Mutating a minibinder against S-adenosylmethionine tRNA ribosyltransferase

The target was a bacterial S-adenosylmethionine tRNA ribosyltransferase.

Target sequence: MDREDAARRMTLTLLAARAPDATICPSEVARALSPDHWRDEMLRVHAATDLLAEQGAVQLSWKGTPMPVRSGPYRIALSRP

Starting binder sequence: SGELSEADLKDEGEDLVEFVAEYVKEKGATSEAEIDKIFEKTYNQWMPPSERKYYPEFRKMLLEYLKENQ

Here is the predicted structure of the unmutated complex.
Amino acid sequence: MDREDAARRMTLTLLAARAPDATICPSEVARALSPDHWRDEMLRVHAATDLLAEQGAVQLSWKGTPMPVRSGPYRIALSRP
Amino acid sequence: SGELSEADLKDEGEDLVEFVAEYVKEKGATSEAEIDKIFEKTYNQWMPPSERKYYPEFRKMLLEYLKENQ
């Protein structure tokens, strides 16, 4: 519970620190949460990302192609209005 | 142009590798031959032909990732 909430907050924090149209990858979020054990955070990051996308807070894409539902490797961006 | 920087290559490889590793676990694949089939299929699906030259490096990353998660 606390770790998934931490993953959601970290995702938004990293995106807020970037340009409005910037993207980040899920491993970047995982590394921010746990630099030495980032692979252990990946499932939590994916779950957090799914929730944020469902809520409309972020959008997913891969190589510039929008991904409405997480279906493969992806990048994360803040949602546009 | 189409060249990946070292940092971009690492990030892209890690994202692809983690996705494949999750799918390998979901399918219950344990043999290297079965894992290679999944990786080849996924690579062809999600990576453009111009990035095929990175296939050996990303395959190495995948095998290393799976070893570390066991």

Nothing was measured in the lab, so every structure and every effect on binding described here is a computed prediction.

The first variant carried E12Y, F19Y and W46Y. In the binder's first helix, E12 lay against target W62 and formed a salt bridge with K63, while F19 rested on target S71, G72 and P73. Binder W46, in the second helix, covered that same loop along with target W62 and M67, and made a backbone hydrogen bond to W62. Binding was predicted to worsen. The variant could not be placed reliably, so no contacts explained the loss.

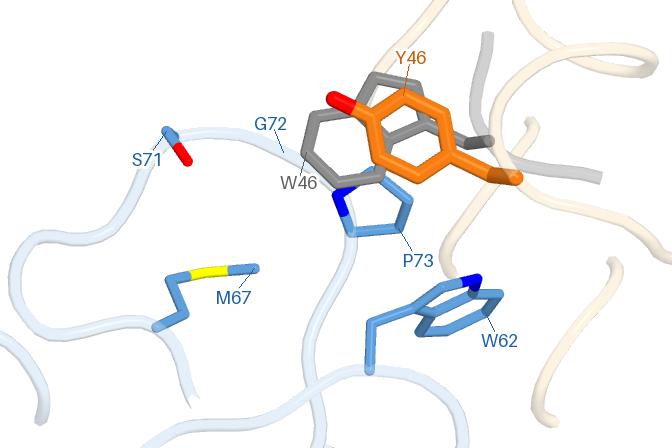
Binder mutation W46Y, with the old side chain in gray, the new one in orange, and target W62, M67, S71, G72 and P73 in blue. In every panel, a dashed line is a polar contact in that particular model; a bond that most other predictions lack is treated as absent in the text.

With the starting design still the parent, E12Y was combined with E22S and W46M. Binder E22, in the first helix, had only grazed target L43 and H46. The computed effect on binding was unfavorable. Y12 lay against target W62 and K63, and S22 made no lasting contact. M46 kept the backbone hydrogen bond and touched target W62 and P73, but no longer M67, S71 or G72. Binder D11 and E14 also lost target C25 and R31, respectively. A thin methionine probably could not replace the broad indole, although the other mutations may have contributed.

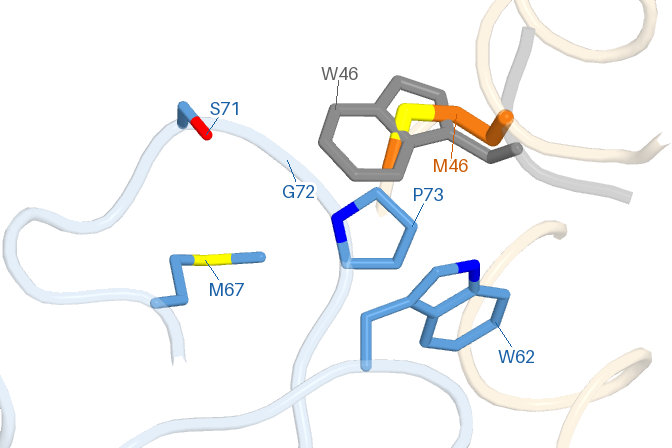
Binder mutation W46M beside target W62, M67, S71, G72 and P73.

E18Q removed the charge from a first-helix glutamate that touched target M42 and H46 and hydrogen-bonded to the histidine. The prediction was that it did little to binding. Q18 kept only the M42 contact, suggesting that the bond to H46 was worth little in this pose.

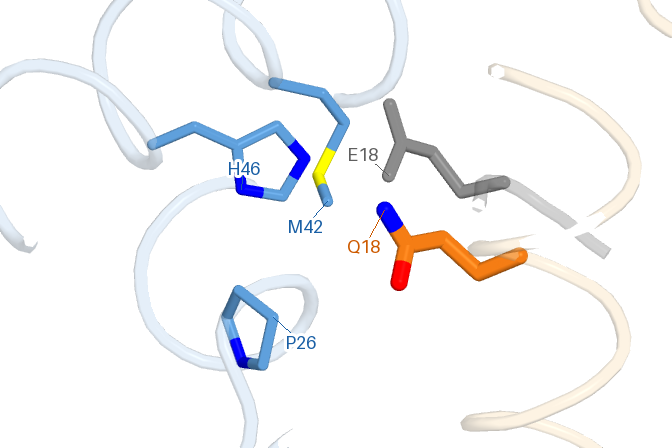
Binder mutation E18Q with target P26, M42 and H46.

F19E and Y65D replaced two aromatics with acids. F19 had covered the target's S71 to P73 loop, and Y65, in the third helix, had leaned on target W38 and R39. Predicted binding worsened sharply, and no dependable pose emerged. Burying a carboxylate where a ring had packed would be costly, which could have mattered at either site.

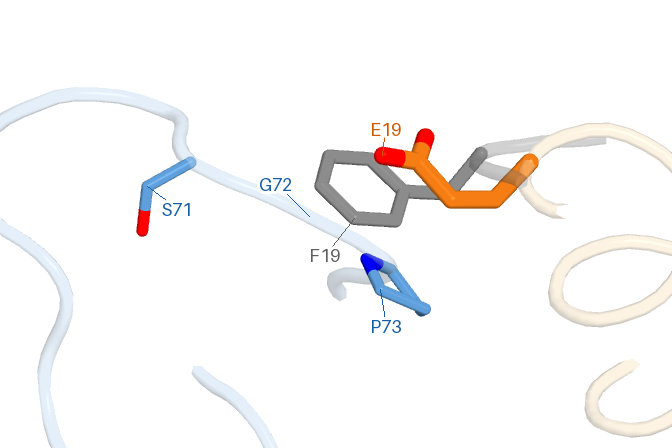
Binder mutation F19E with target S71, G72 and P73.

The next variant combined F19L, at the same target loop, with E51A and E68R in the third helix. These glutamates had formed salt bridges with target K63 and R39, respectively. The modelled effect on binding was strongly unfavorable, and the binder's placement was uncertain. Losing the ring, removing the salt bridges and putting a positive charge near target R39 were all plausible causes.

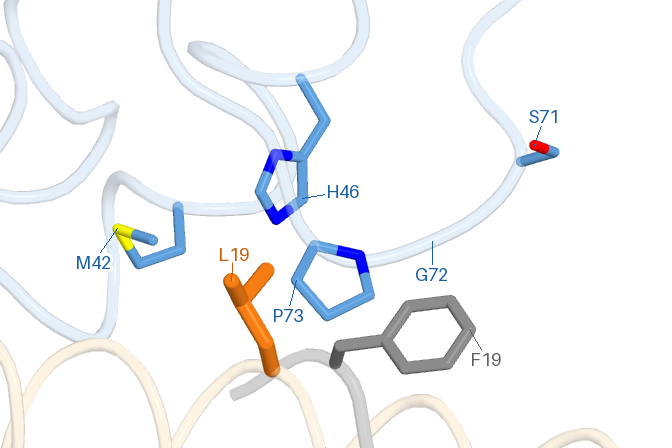
Binder mutation F19L with target M42, H46, S71, G72 and P73.

E12Y was then tried with K25D and Y65F. In the parent, E12 sat at target W62 and K63, Y65 sat at target W38 and R39, and first-helix K25 had no regular partner. This combination was predicted to enhance binding, and it became the parent. The pose shifted, with Y12 against target W62, K63 and R75, D25 in a salt bridge with target R39, and F65 on target W38. Binder L16 reached target P73, and binder E18 exchanged target M42 for a hydrogen bond to S27 and a salt bridge with R31. Binder D11 and E14 let go of target C25 and R31. An acid facing arginine and a ring against tryptophan both made chemical sense, but no mutation could be credited alone.

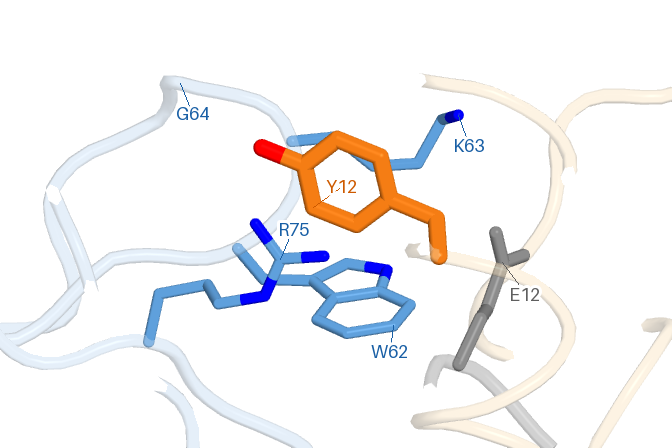
Binder mutation E12Y with target W62, K63, G64 and R75.

Y43F took the hydroxyl off a second-helix residue that had no persistent contact with the target. Its computed effect on binding was neutral, and it was not kept. F43 did not engage the target either. Binder Y12, L16 and E18 lost their packing against target R75, P73 and W38, respectively, so those contacts appeared dispensable here.

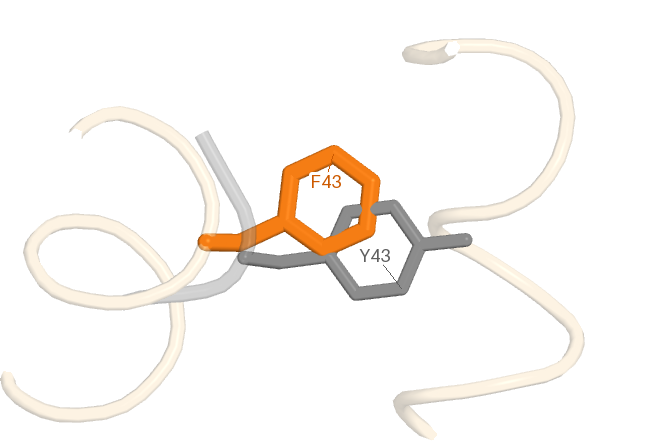
Binder mutation Y43F, with no target residue near enough to draw.

L9A and F19Y both fell in the first helix, where L9 brushed target K63 and F19 now rested on target G72 and P73. Predicted binding improved, and both mutations were carried forward. A9 had no stable target contact, and Y19 touched the same residues as the phenylalanine. The contacts therefore did not explain the gain or assign it to either mutation, though tyrosine was evidently acceptable at 19 in this background.

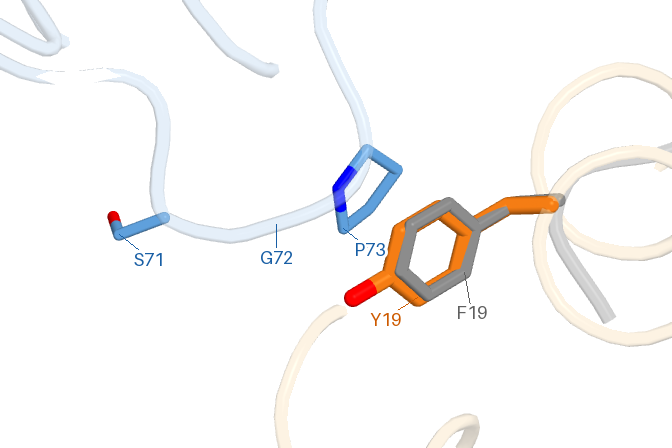
Binder mutation F19Y with target S71, G72 and P73.

P56D replaced a third-helix proline that had no steady partner on the target. The prediction was reduced binding. D56 found no partner either, and binder L16 slipped off target P73. That contact had also gone in Y43F without penalty, so it was a poor explanation. An effect on the binder's own shape was possible.

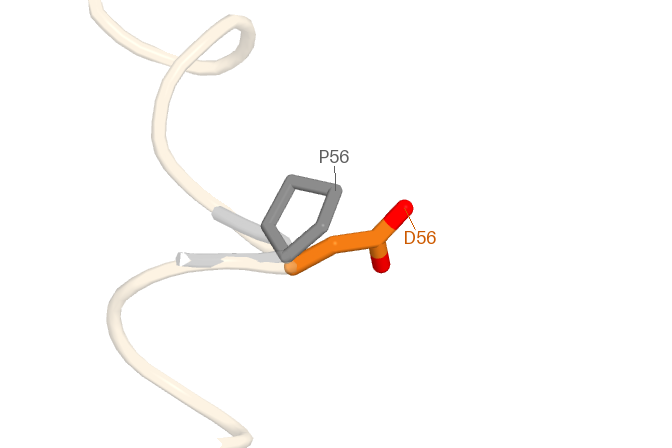
Binder mutation P56D, with no target residue near enough to draw.

M47F altered the loop after the second helix, where the methionine lay against target W62. The modelled effect on binding was unfavorable. F47 touched both W62 and K63 of the target, but binder D15, L16 and P48 lost target C25, P73 and K63, respectively. The rigid ring may have gained its local contact by unseating the surrounding interface.

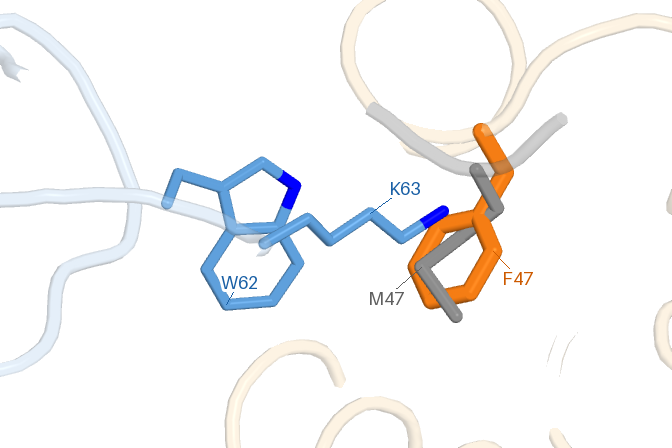
Binder mutation M47F with target W62 and K63.

A7E, T42A and W46Y came next. A7 in the first helix and T42 in the second made no sustained target contact, whereas W46 still spanned target W62, M67 and S71 to P73. Binding was predicted to worsen. E7 and A42 remained unengaged. Y46 kept the backbone hydrogen bond and its packing on target W62, G72 and P73, but lost M67 and S71. The smaller ring was the likeliest cause, though it was not tested alone.

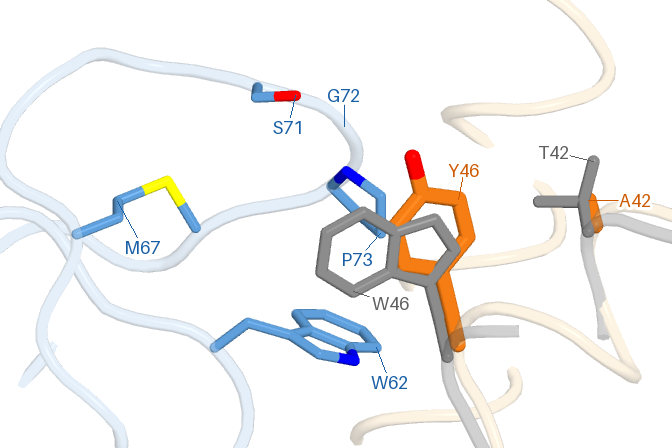
Binder mutations W46Y and T42A with target W62, M67, S71, G72 and P73.

W46Y was also paired with E57K, which reversed the charge of a third-helix residue lacking any regular target contact. The computed effect on binding was strongly unfavorable. Y46 again missed target M67 and S71, and although K57 did not engage the target, binder E51 lost its salt bridge with target K63. The new lysine may have disturbed the local charge balance, compounding the reduced packing.

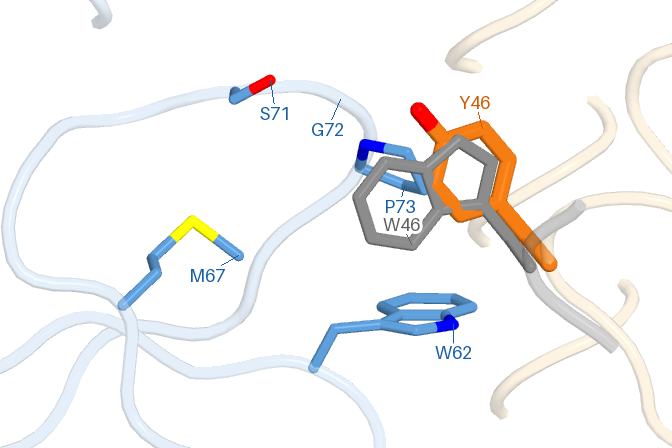
Binder mutation W46Y with target W62, M67, S71, G72 and P73.

Another variant joined W46Y to M47F, changing neighbors that both touched target W62 in the parent. The pair was predicted to reduce binding. Y46 showed the same reduced footprint, and F47 lay on target W62 and K63, with the same losses at binder D15, L16 and P48 as for M47F alone. An extra ring next door apparently did not make up for the tryptophan.

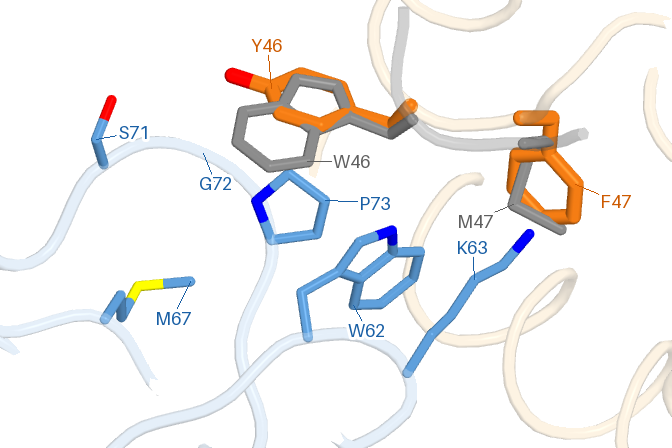
Binder mutations W46Y and M47F with target W62, K63, M67, S71, G72 and P73.

D11F changed a first-helix aspartate that only skimmed target R75. Predicted binding worsened greatly. F11 packed against that arginine, while binder D15 lost target C25. The aspartate may have offered useful negative charge near R75 even without close contact, or the bulky ring may have displaced this part of the helix.

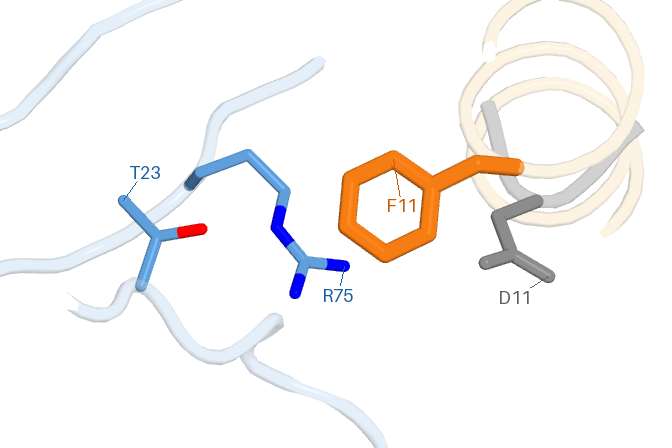
Binder mutation D11F with target T23 and R75.

P48E replaced a loop proline that rested against target K63. The modelled effect on binding was favorable, and this variant became the parent. E48 made only glancing contact with the lysine, while binder L4 now packed against it. With no new salt bridge to explain the gain, a more flexible loop or longer-range attraction to K63 seemed possible.

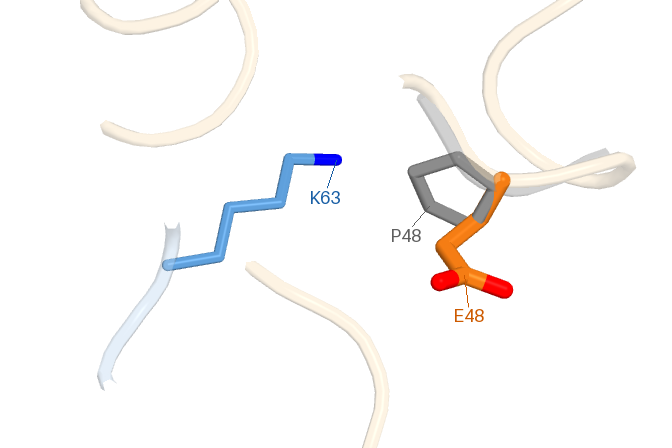
Binder mutation P48E with target K63.

L16D, E51G and L66H were made together. First-helix L16 had lain on target P73, and in the third helix E51 had paired with target K63 while L66 grazed target R39. The prediction was greatly reduced binding, with no trustworthy pose. A charge facing proline, a lost salt bridge and a helix weakened by glycine could each have contributed.

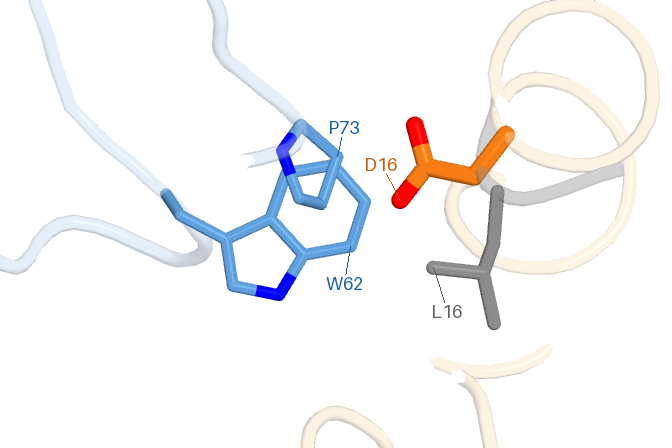
Binder mutation L16D, with the variant laid onto the parent's pose, beside target W62 and P73.

The best design overall thus carried L9A, E12Y, F19Y, K25D, P48E and Y65F. It was predicted to bind far better than the starting design, and its interface was modelled with confidence.

Final binder sequence: SGELSEADAKDYGEDLVEYVAEYVDEKGATSEAEIDKIFEKTYNQWMEPSERKYYPEFRKMLLEFLKENQ

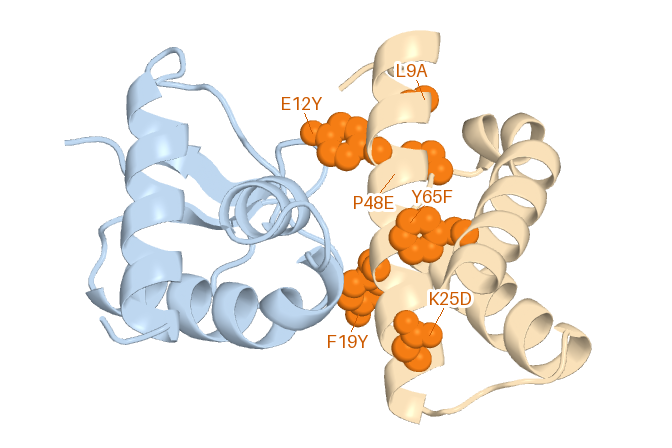
The whole final complex, with the target in pale blue, the binder in pale orange, and side chains that differ from the start as orange spheres.

Taken together, the predictions favored broad aromatic packing over target W62 and the S71 to P73 loop. Tryptophan at binder position 46 reached across both and made a backbone hydrogen bond, and every variant that replaced it fared worse, although each carried other mutations too. Around it, the favored design had tyrosine at 12 against target W62, K63 and R75, leucine at 16 and an aromatic ring at 19 on target P73, and a flexible methionine at 47. Phenylalanine at binder position 65 covered a second patch at target W38 and R39.

The predictions also favored acids facing the target's basic residues, with binder D15, E18, D25 and E51 paired with target R75, R31, R39 and K63, respectively, while binder E22 hydrogen-bonded to target H46. Single mutations supported aspartate over phenylalanine at binder position 11 and glutamate over proline at 48. The binder changes to avoid were phenylalanine at 11 or 47 and aspartate at 56 and, on the less direct evidence of combined mutations, a smaller side chain at 46, acids at the packing positions 16, 19 and 65, and loss of the acid at 51.